Designing a minibinder against a bacterial peroxiredoxin

The surface to be covered on this bacterial thioredoxin-dependent peroxiredoxin spans helices, loops and strands, mixing nonpolar side chains with charged ones. All structures and binding changes here come from computer predictions, not measurements.

Target sequence: MSRLAYGQPFPALDVPAVGGGTMSLPDDLAGSYGVILIYRGSWCPYCNAQLAAFSRALDTLSGLGVKVVAFSVDDEDTSAALIAKRRLRFPVGHSVDADKVAATVGAYVSEDPHYLQSTGFILAPDGTVRLAVYSSGAIGRLVADDVVGFIRYLTEHPEVR

Starting binder: QFNYNLFIDYAERVAKYFIKEALELLKEDDDDDEEKEKWLEILIKDAKEFSEELYEFLYEQFQ

Predicted complex (target, then binder):
């Protein structure tokens, strides 16, 4: 599976949601800009910092027409504990199959322990990929304030979209 | 024109930002010493794998 590039439709991906139900991507984000944060796990300090920052920025992002979702291989109880600890205010998925997600969206996978490396997407309101960040390790990932700045730029410069 | 050092500086900016944010969360959390040690081990391992400069930056945050 090749990695997703600018202008490609984001492929259909269904993820169990913490609290019940299914997170259905890209459909759940349709009509808004979408931020999809695939994170390594609740054990990861970089993931905790990233998710907390997106939660703190959520009012600003919502005002710019942006929705945020995140998911990992963590089970539901682990994911719910992370939501509570970091006061995450966006939907969080759980219990994904790392190999299936990687085959679908091109994310890197750690094999032992088995998890998805940090991966981020910004989708246009029509569900096409506007930006993708693939990390092969711990560090590279979307920064909440950078996303705010990027979306403001797109809003102010419609010729770039 | 491509500037390799500028590219490395950007990657280190992002890495240092997340190290600082993770350490602030560690200070705010009521975790016990064993849990904090596990977090620090992860931060140290990932910083070493990234660069010697990032490892030194992490170490300086404890001085």
């Amino acid at each position: 599976m090749s990695r997703l590039a600018y202008g490609q439709p984001f492929p259909a991906l269904d993820v169990p949601a913490v609290g019940g139900g299914t997170m259905s991507l890209p459909d759940d984000l349709a009509g808004s800009y979408g931020v999809i944060l695939i994170y390594r796990g609740s054990w990861c300090p970089y993931c905790n910092a990233q998710l907390a920052a997106f939660s703190r920025a959520l009012d600003t992002l919502s005002g710019l027409g942006v929705k945020v979702v995140a998911f990992s291989v963590d089970d539901e109880d682990t994911s719910a504990a992370l939501i509570a600890k970091r006061r995450l205010r966006f939907p969080v998925g759980h219990s994904v199959d790392a190999d299936k997600v990687a085959a679908t969206v091109g994310a890197y996978v750690s094999e032992d322990p088995h998890y998805l490396q940090s991966t981020g997407f910004i989708l246009a309101p029509d569900g096409t990929v506007r930006l993708a960040v693939y990390s092969s390790g711990a560090i590279g990932r979307l920064v909440a304030d950078d996303v705010v700045g990027f979306i403001r730029y797109l809003t102010e410069h419609p010729e770039v979209r | 024109q491509f500037n390799y050092n500028l590219f490395i500086d950007y990657a280190e900016r992002v890495a240092k930002y997340f190290i600082k944010e993770a350490l602030e969360l560690l200070k705010e959390d009521d975790d016990d010493d064993e849990e904090k040690e596990k977090w620090l081990e992860i931060l140290i391992k990932d910083a070493k794998e990234f660069s010697e400069e990032l490892y030194e930056f992490l170490y300086e945050q404890f001085q």

Replacements are always in the binder. Each mutant is compared with the parent sequence, the best design so far, which changes only when a mutant beats it.

1. Problem: Do F18→Y and W39→F compromise predicted binding? Solution: No, they improve it, and this mutant becomes the parent. The starting design has no reliable pose. Now Y18, in helix 1, packs against target A49, Q50, R141 and V143 and hydrogen-bonds to the target's L142 backbone, presumably through its added hydroxyl. F39, in helix 2, rests on target P45 and N48. Neither replacement can be credited alone.

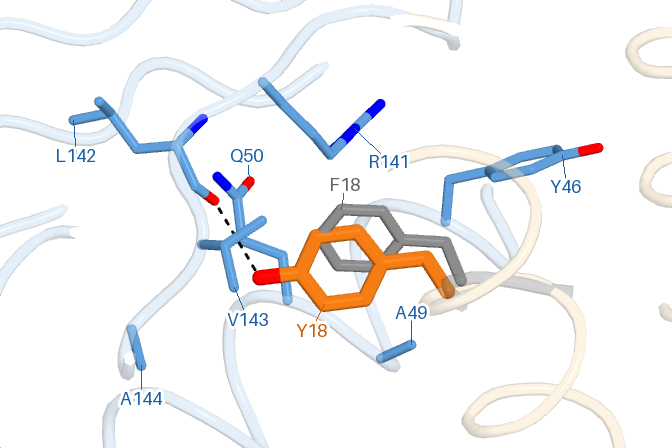
F18→Y near target A49, Q50 and R141 to V143, with the old side chain gray, the new one orange and target residues blue. Each close-up shows one of several predicted models, with close polar atoms joined by dashes; the discussion ignores those that don't recur across predictions.

2. Problem: Could you tell me whether Y4→K with L25→I loses or gains predicted affinity? Solution: Neither, so the parent stays. Loop position 4 has no lasting target contact either way. In helix 1, isoleucine meets target N48, A49 and R86 just as leucine does, suggesting that a similarly sized aliphatic group serves equally well.

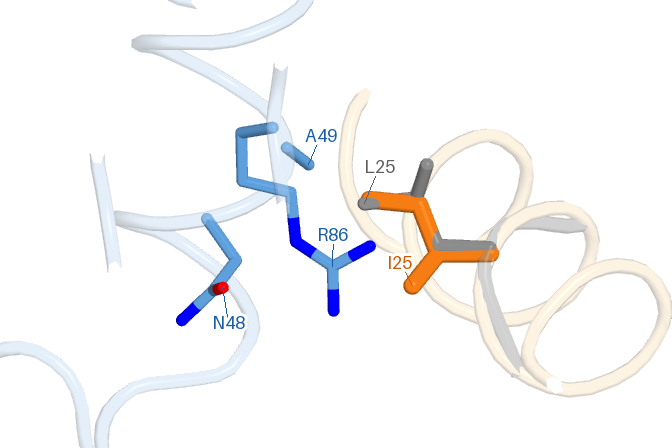
L25→I beside target N48, A49 and R86.

3. Problem: Estimate whether L43→F improves, impairs or maintains binding. Solution: It likely impairs it. In helix 2, L43 packs against target P45 and Y46, and its backbone hydrogen-bonds to that tyrosine. The mutant has no reliable pose, perhaps because a rigid ring fits poorly there.

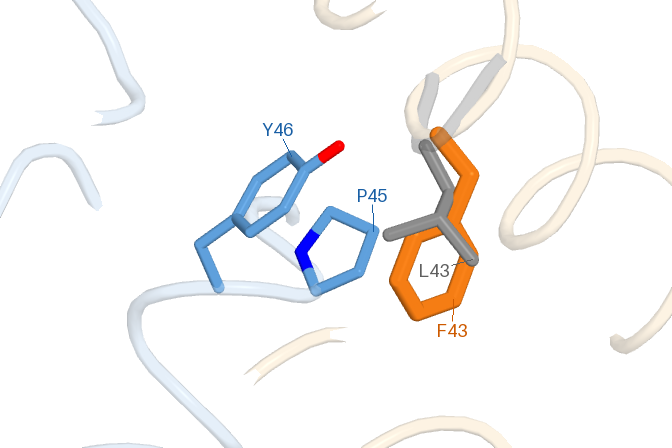
L43→F beside target P45 and Y46.

4. Problem: Is the D46→P mutant expected to bind worse? Solution: No, about equally, and the parent stands. This helix 2 position gives up a salt bridge to target R40, keeps touching target Y46 and A138, and adds target I139. Binder A47 also loses its backbone hydrogen bond to target Y46. The extra nonpolar packing may offset these losses.

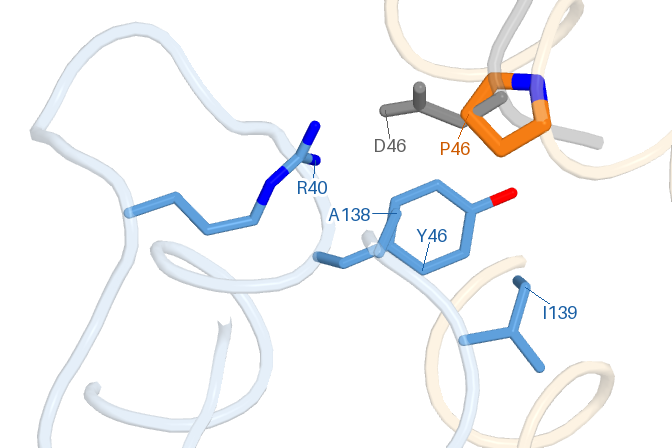
D46→P among target R40, Y46, A138 and I139.

5. Problem: Would you keep D29→W or drop it? Solution: Drop it; predicted binding suffers. From its loop, D29 forms salt bridges with target K85 and R86. Bulky, neutral tryptophan cannot pair with those positive charges, which may be why the model no longer places the binder with confidence.

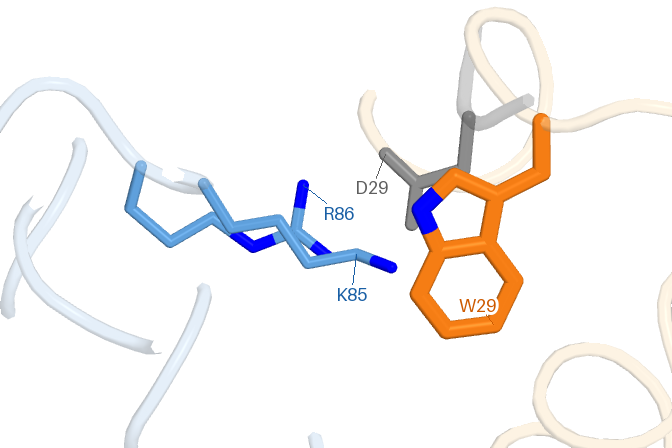
D29→W beside target K85 and R86.

6. Problem: Does I19→M compromise predicted binding? Solution: Yes, it does. Both side chains pack from helix 1 against target Y46. Binder Y18, E21 and L25 gain contacts with target A144, A49 and A52 respectively, while binder A47 loses its hydrogen bond. These shifts leave the decline unexplained, though flexible methionine may seat less firmly.

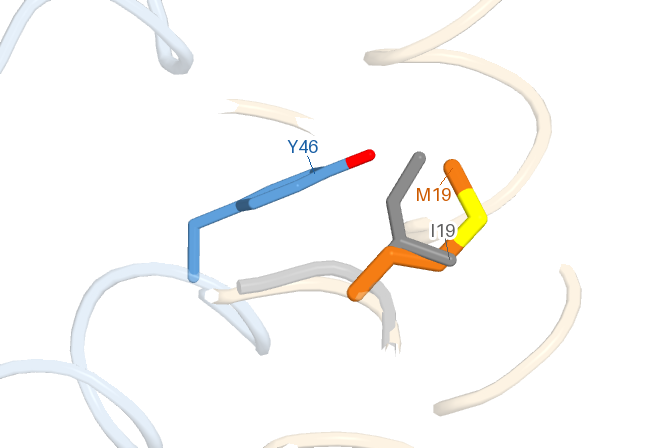
I19→M beside target Y46.

7. Problem: Can you tell me whether K16→R with I42→S loses or gains predicted affinity? Solution: It loses affinity. Position 16, in helix 1, has no persistent target contact in either form. In helix 2, I42 covers target W43 and P45, whereas small, polar serine reaches only the proline. Uncovering the tryptophan is a plausible cause, though the replacements are not separated.

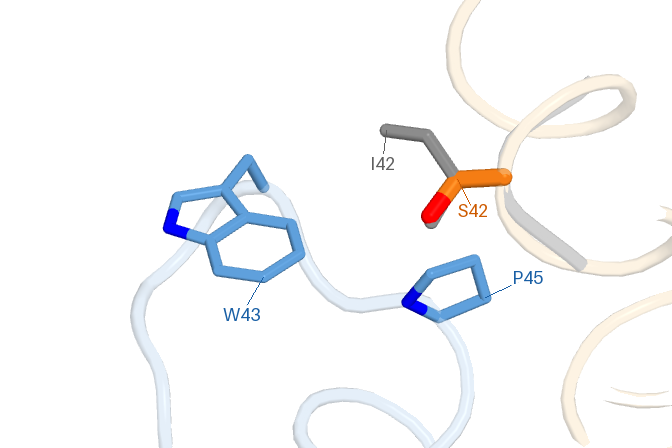
I42→S beside target W43 and P45.

8. Problem: Estimate whether Y18→V improves, impairs or maintains binding. Solution: It likely impairs it. Valine touches target Y46 and R141, but forfeits the packing on target A49, Q50 and V143 and the hydrogen bond to target L142. Binder A15 also leaves target I139, and binder A47 loses its hydrogen bond. Valine seems too short to span this site.

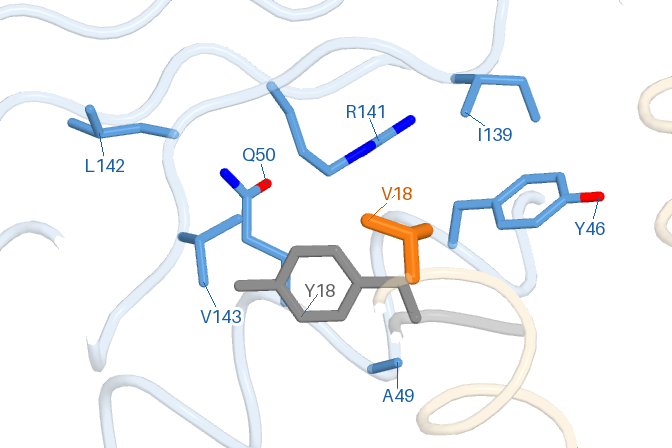
Y18→V among target Y46, A49, Q50, I139 and R141 to V143.

9. Problem: Is the mutant with F2→L, A15→F and A22→I expected to bind worse? Solution: Yes, worse, with no dependable pose. Loop residue F2 has no stable target contact in the parent, but helix 1 residues A15 and A22 lie against target I139 and P45 respectively. Larger side chains may crowd these close approaches, although no single replacement can be blamed.

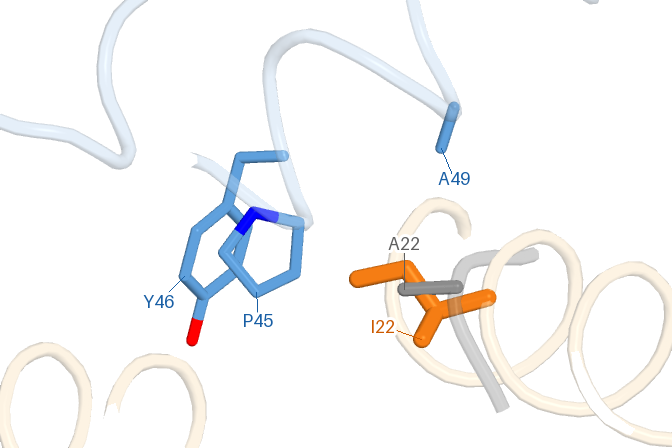
A22→I beside target P45, Y46 and A49.

10. Problem: Would you keep A11→L or drop it? Solution: Keep it; predicted binding improves, making this the parent. In helix 1, alanine only grazes target I139, while leucine brushes both I139 and G140. A longer nonpolar side chain may cover this loop better, though such light contact is a thin explanation.

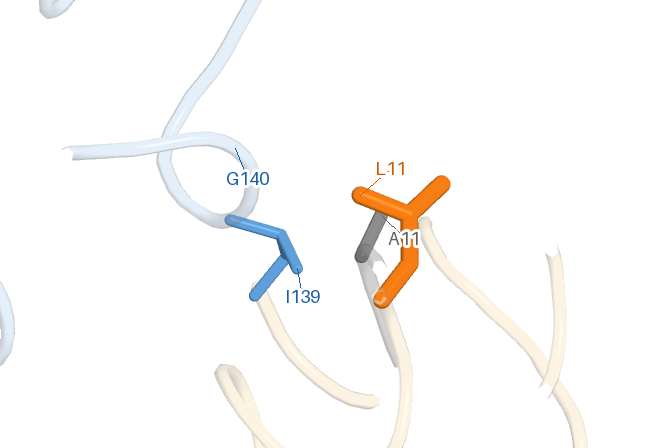
A11→L beside target I139 and G140.

11. Problem: Does F7→S compromise predicted binding? Solution: No, it is an improvement and is carried forward. This loop position trades a greasy ring for a small polar group, but neither holds a contact with the target, so the contacts do not explain the gain.

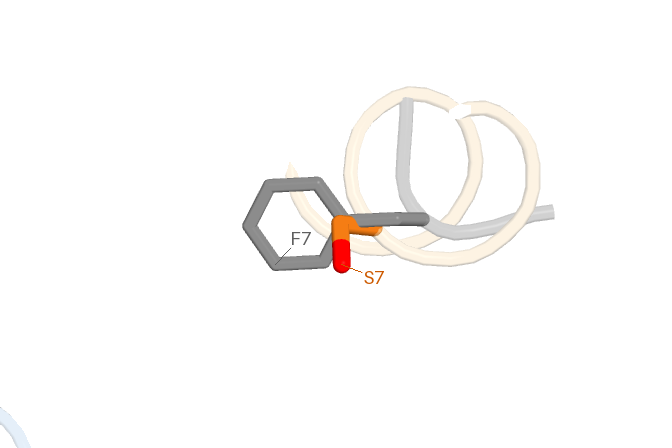
F7→S, with no target residue close enough to draw.

12. Problem: Please tell me whether Y18→T with F50→L loses or gains predicted affinity. Solution: It loses a great deal. Threonine touches only target Y46, giving up all of the tyrosine's packing and its hydrogen bond. In helix 2, L50 still meets target I139, as F50 does. The earlier valine result points to shortening position 18, but F50→L may contribute.

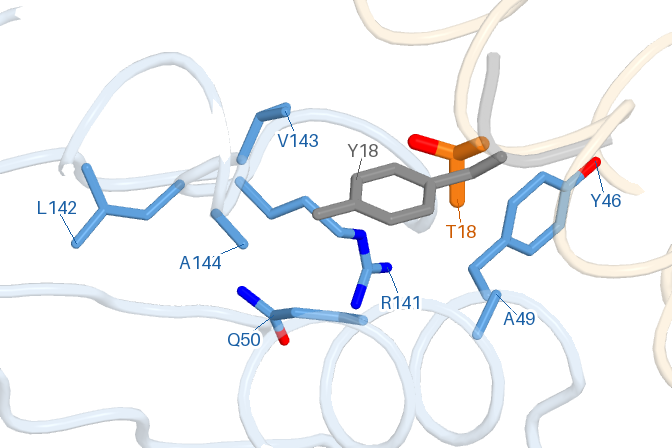
Y18→T among target Y46, A49, Q50 and R141 to A144.

13. Problem: Estimate whether E21→P, L25→F and A47→L together improve, impair or maintain binding. Solution: They likely impair it severely, and no reliable pose remains. In the parent, E21 forms a salt bridge with target R56, L25 packs on target N48, A49 and R86, and the A47 backbone bonds to target Y46. Proline removes the charge and may distort helix 1, while the other two add bulk. Their shares are unknown.

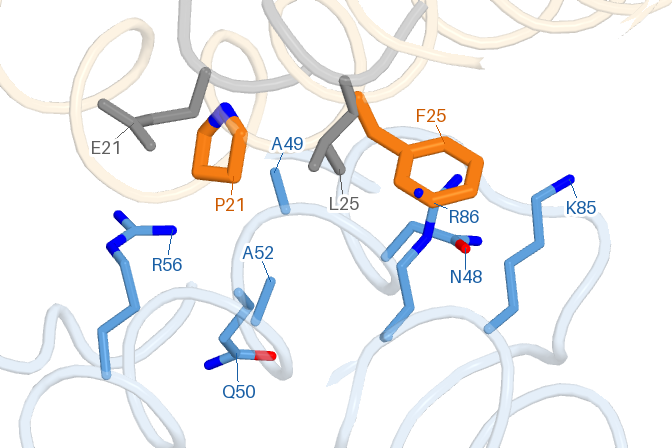
L25→F and E21→P laid onto the parent's pose, near target N48, A49, R56 and R86.

14. Problem: Is the mutant with I19→V, L25→F and F50→L expected to bind worse? Solution: Yes, far worse. Yet V19 still meets target Y46, L50 retains target I139, and F25 adds target A52 to leucine's contacts. Binder Y10 switches its hydrogen bond from target D146 to the R141 backbone, binder L11 and V14 gain packing on target I139, and binder A47 loses its hydrogen bond. The helices may be seated differently, but the contacts single out no cause.

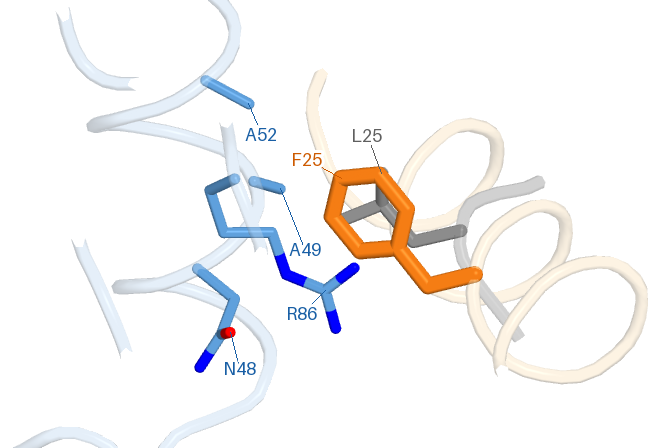
L25→F beside target N48, A49, A52 and R86.

15. Problem: Would you keep F39→L or drop it? Solution: Drop it; predicted binding suffers badly. Phenylalanine packs against target P45 and N48, whereas leucine merely skims target W43 and P45, and binder A47 loses its hydrogen bond. A broad, flat ring apparently covers this spot better.

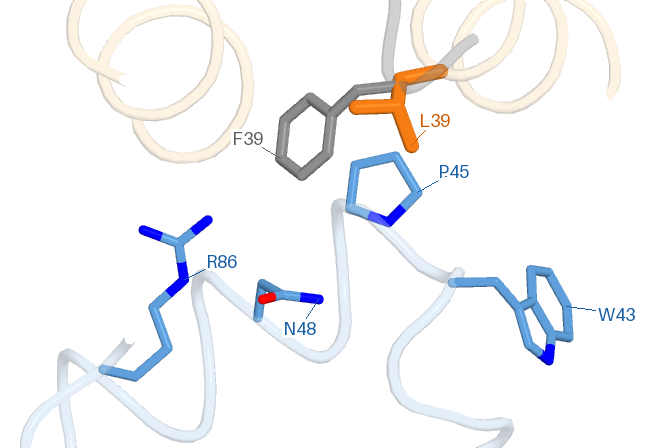
F39→L among target W43, P45, N48 and R86.

16. Problem: Does L43→F compromise predicted binding in the current parent? Solution: Yes, greatly. This time the mutant has a pose, with F43 on target P45 and Y46 and binder L25 newly touching target A52. However, binder positions 43 and 47 both lose their backbone hydrogen bonds to target Y46, suggesting that the ring nudges helix 2 out of place.

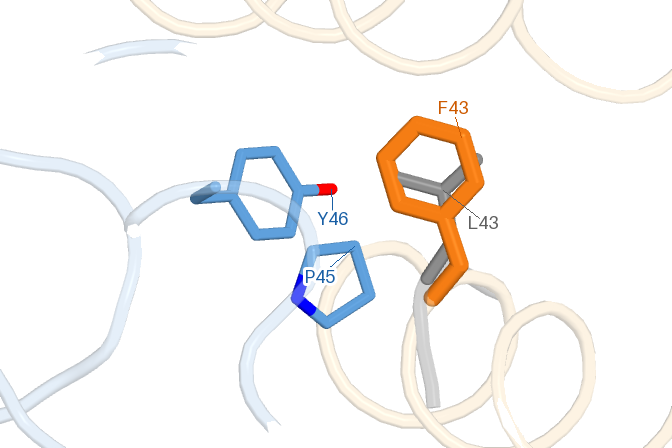
L43→F next to target P45 and Y46.

17. Problem: Could you tell me whether I8→E, L58→V and Q61→E together lose or gain predicted affinity? Solution: They gain a great deal and are kept. Position 8, in helix 1, and positions 58 and 61, in helix 3, hold no target contact before or after. Binder L6 newly packs against target V133, so the effect may be indirect, and no single replacement earns the credit.

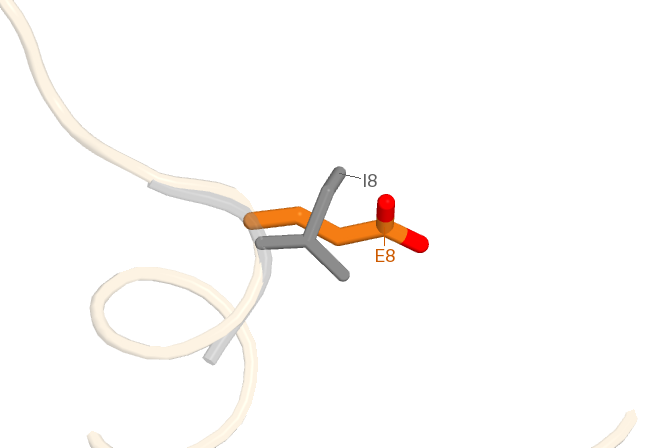
I8→E, with no target residue close enough to draw.

That mutant is the best overall, with a confidently modelled interface and far better predicted binding than the start. It carries F7→S, I8→E, A11→L, F18→Y, W39→F, L58→V and Q61→E.

Final binder: QFNYNLSEDYLERVAKYYIKEALELLKEDDDDDEEKEKFLEILIKDAKEFSEELYEFVYEEFQ

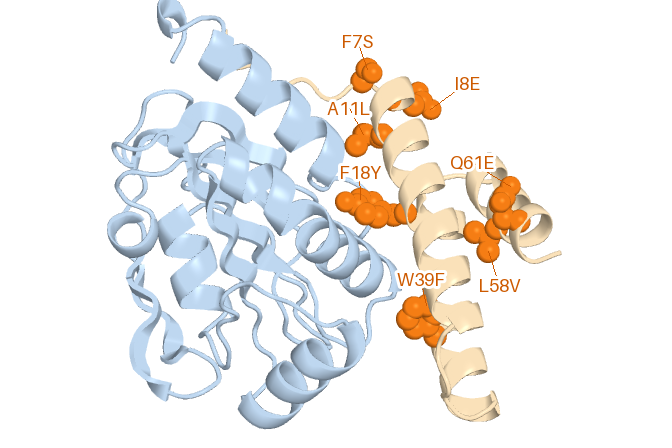
The final complex, with the target pale blue, the binder pale orange and side chains that differ from the start as orange spheres.

What does this target want? The predictions favor tyrosine at binder position 18, spanning target A49, Q50, R141 and V143 and bonding to the L142 backbone. Around target W43, P45 and Y46, they favor the binder's aromatic F39 and aliphatic I19, L43 and probably I42. Binder L11, A15 and F50 cover target I139, and either leucine or isoleucine appears to suit position 25.

Acidic residues face the target's positive charges, with binder D29 meeting K85 and R86 and binder E21 meeting R56, although the salt bridge from binder D46 seems replaceable. The predictions disfavor short side chains at binder position 18, methionine at 19, tryptophan at 29, leucine at 39 and phenylalanine at 43. Less certainly, since they come only in combinations, they also disfavor bulk at 15, 22, 25 and 47, proline at 21, serine at 42 and leucine at 50.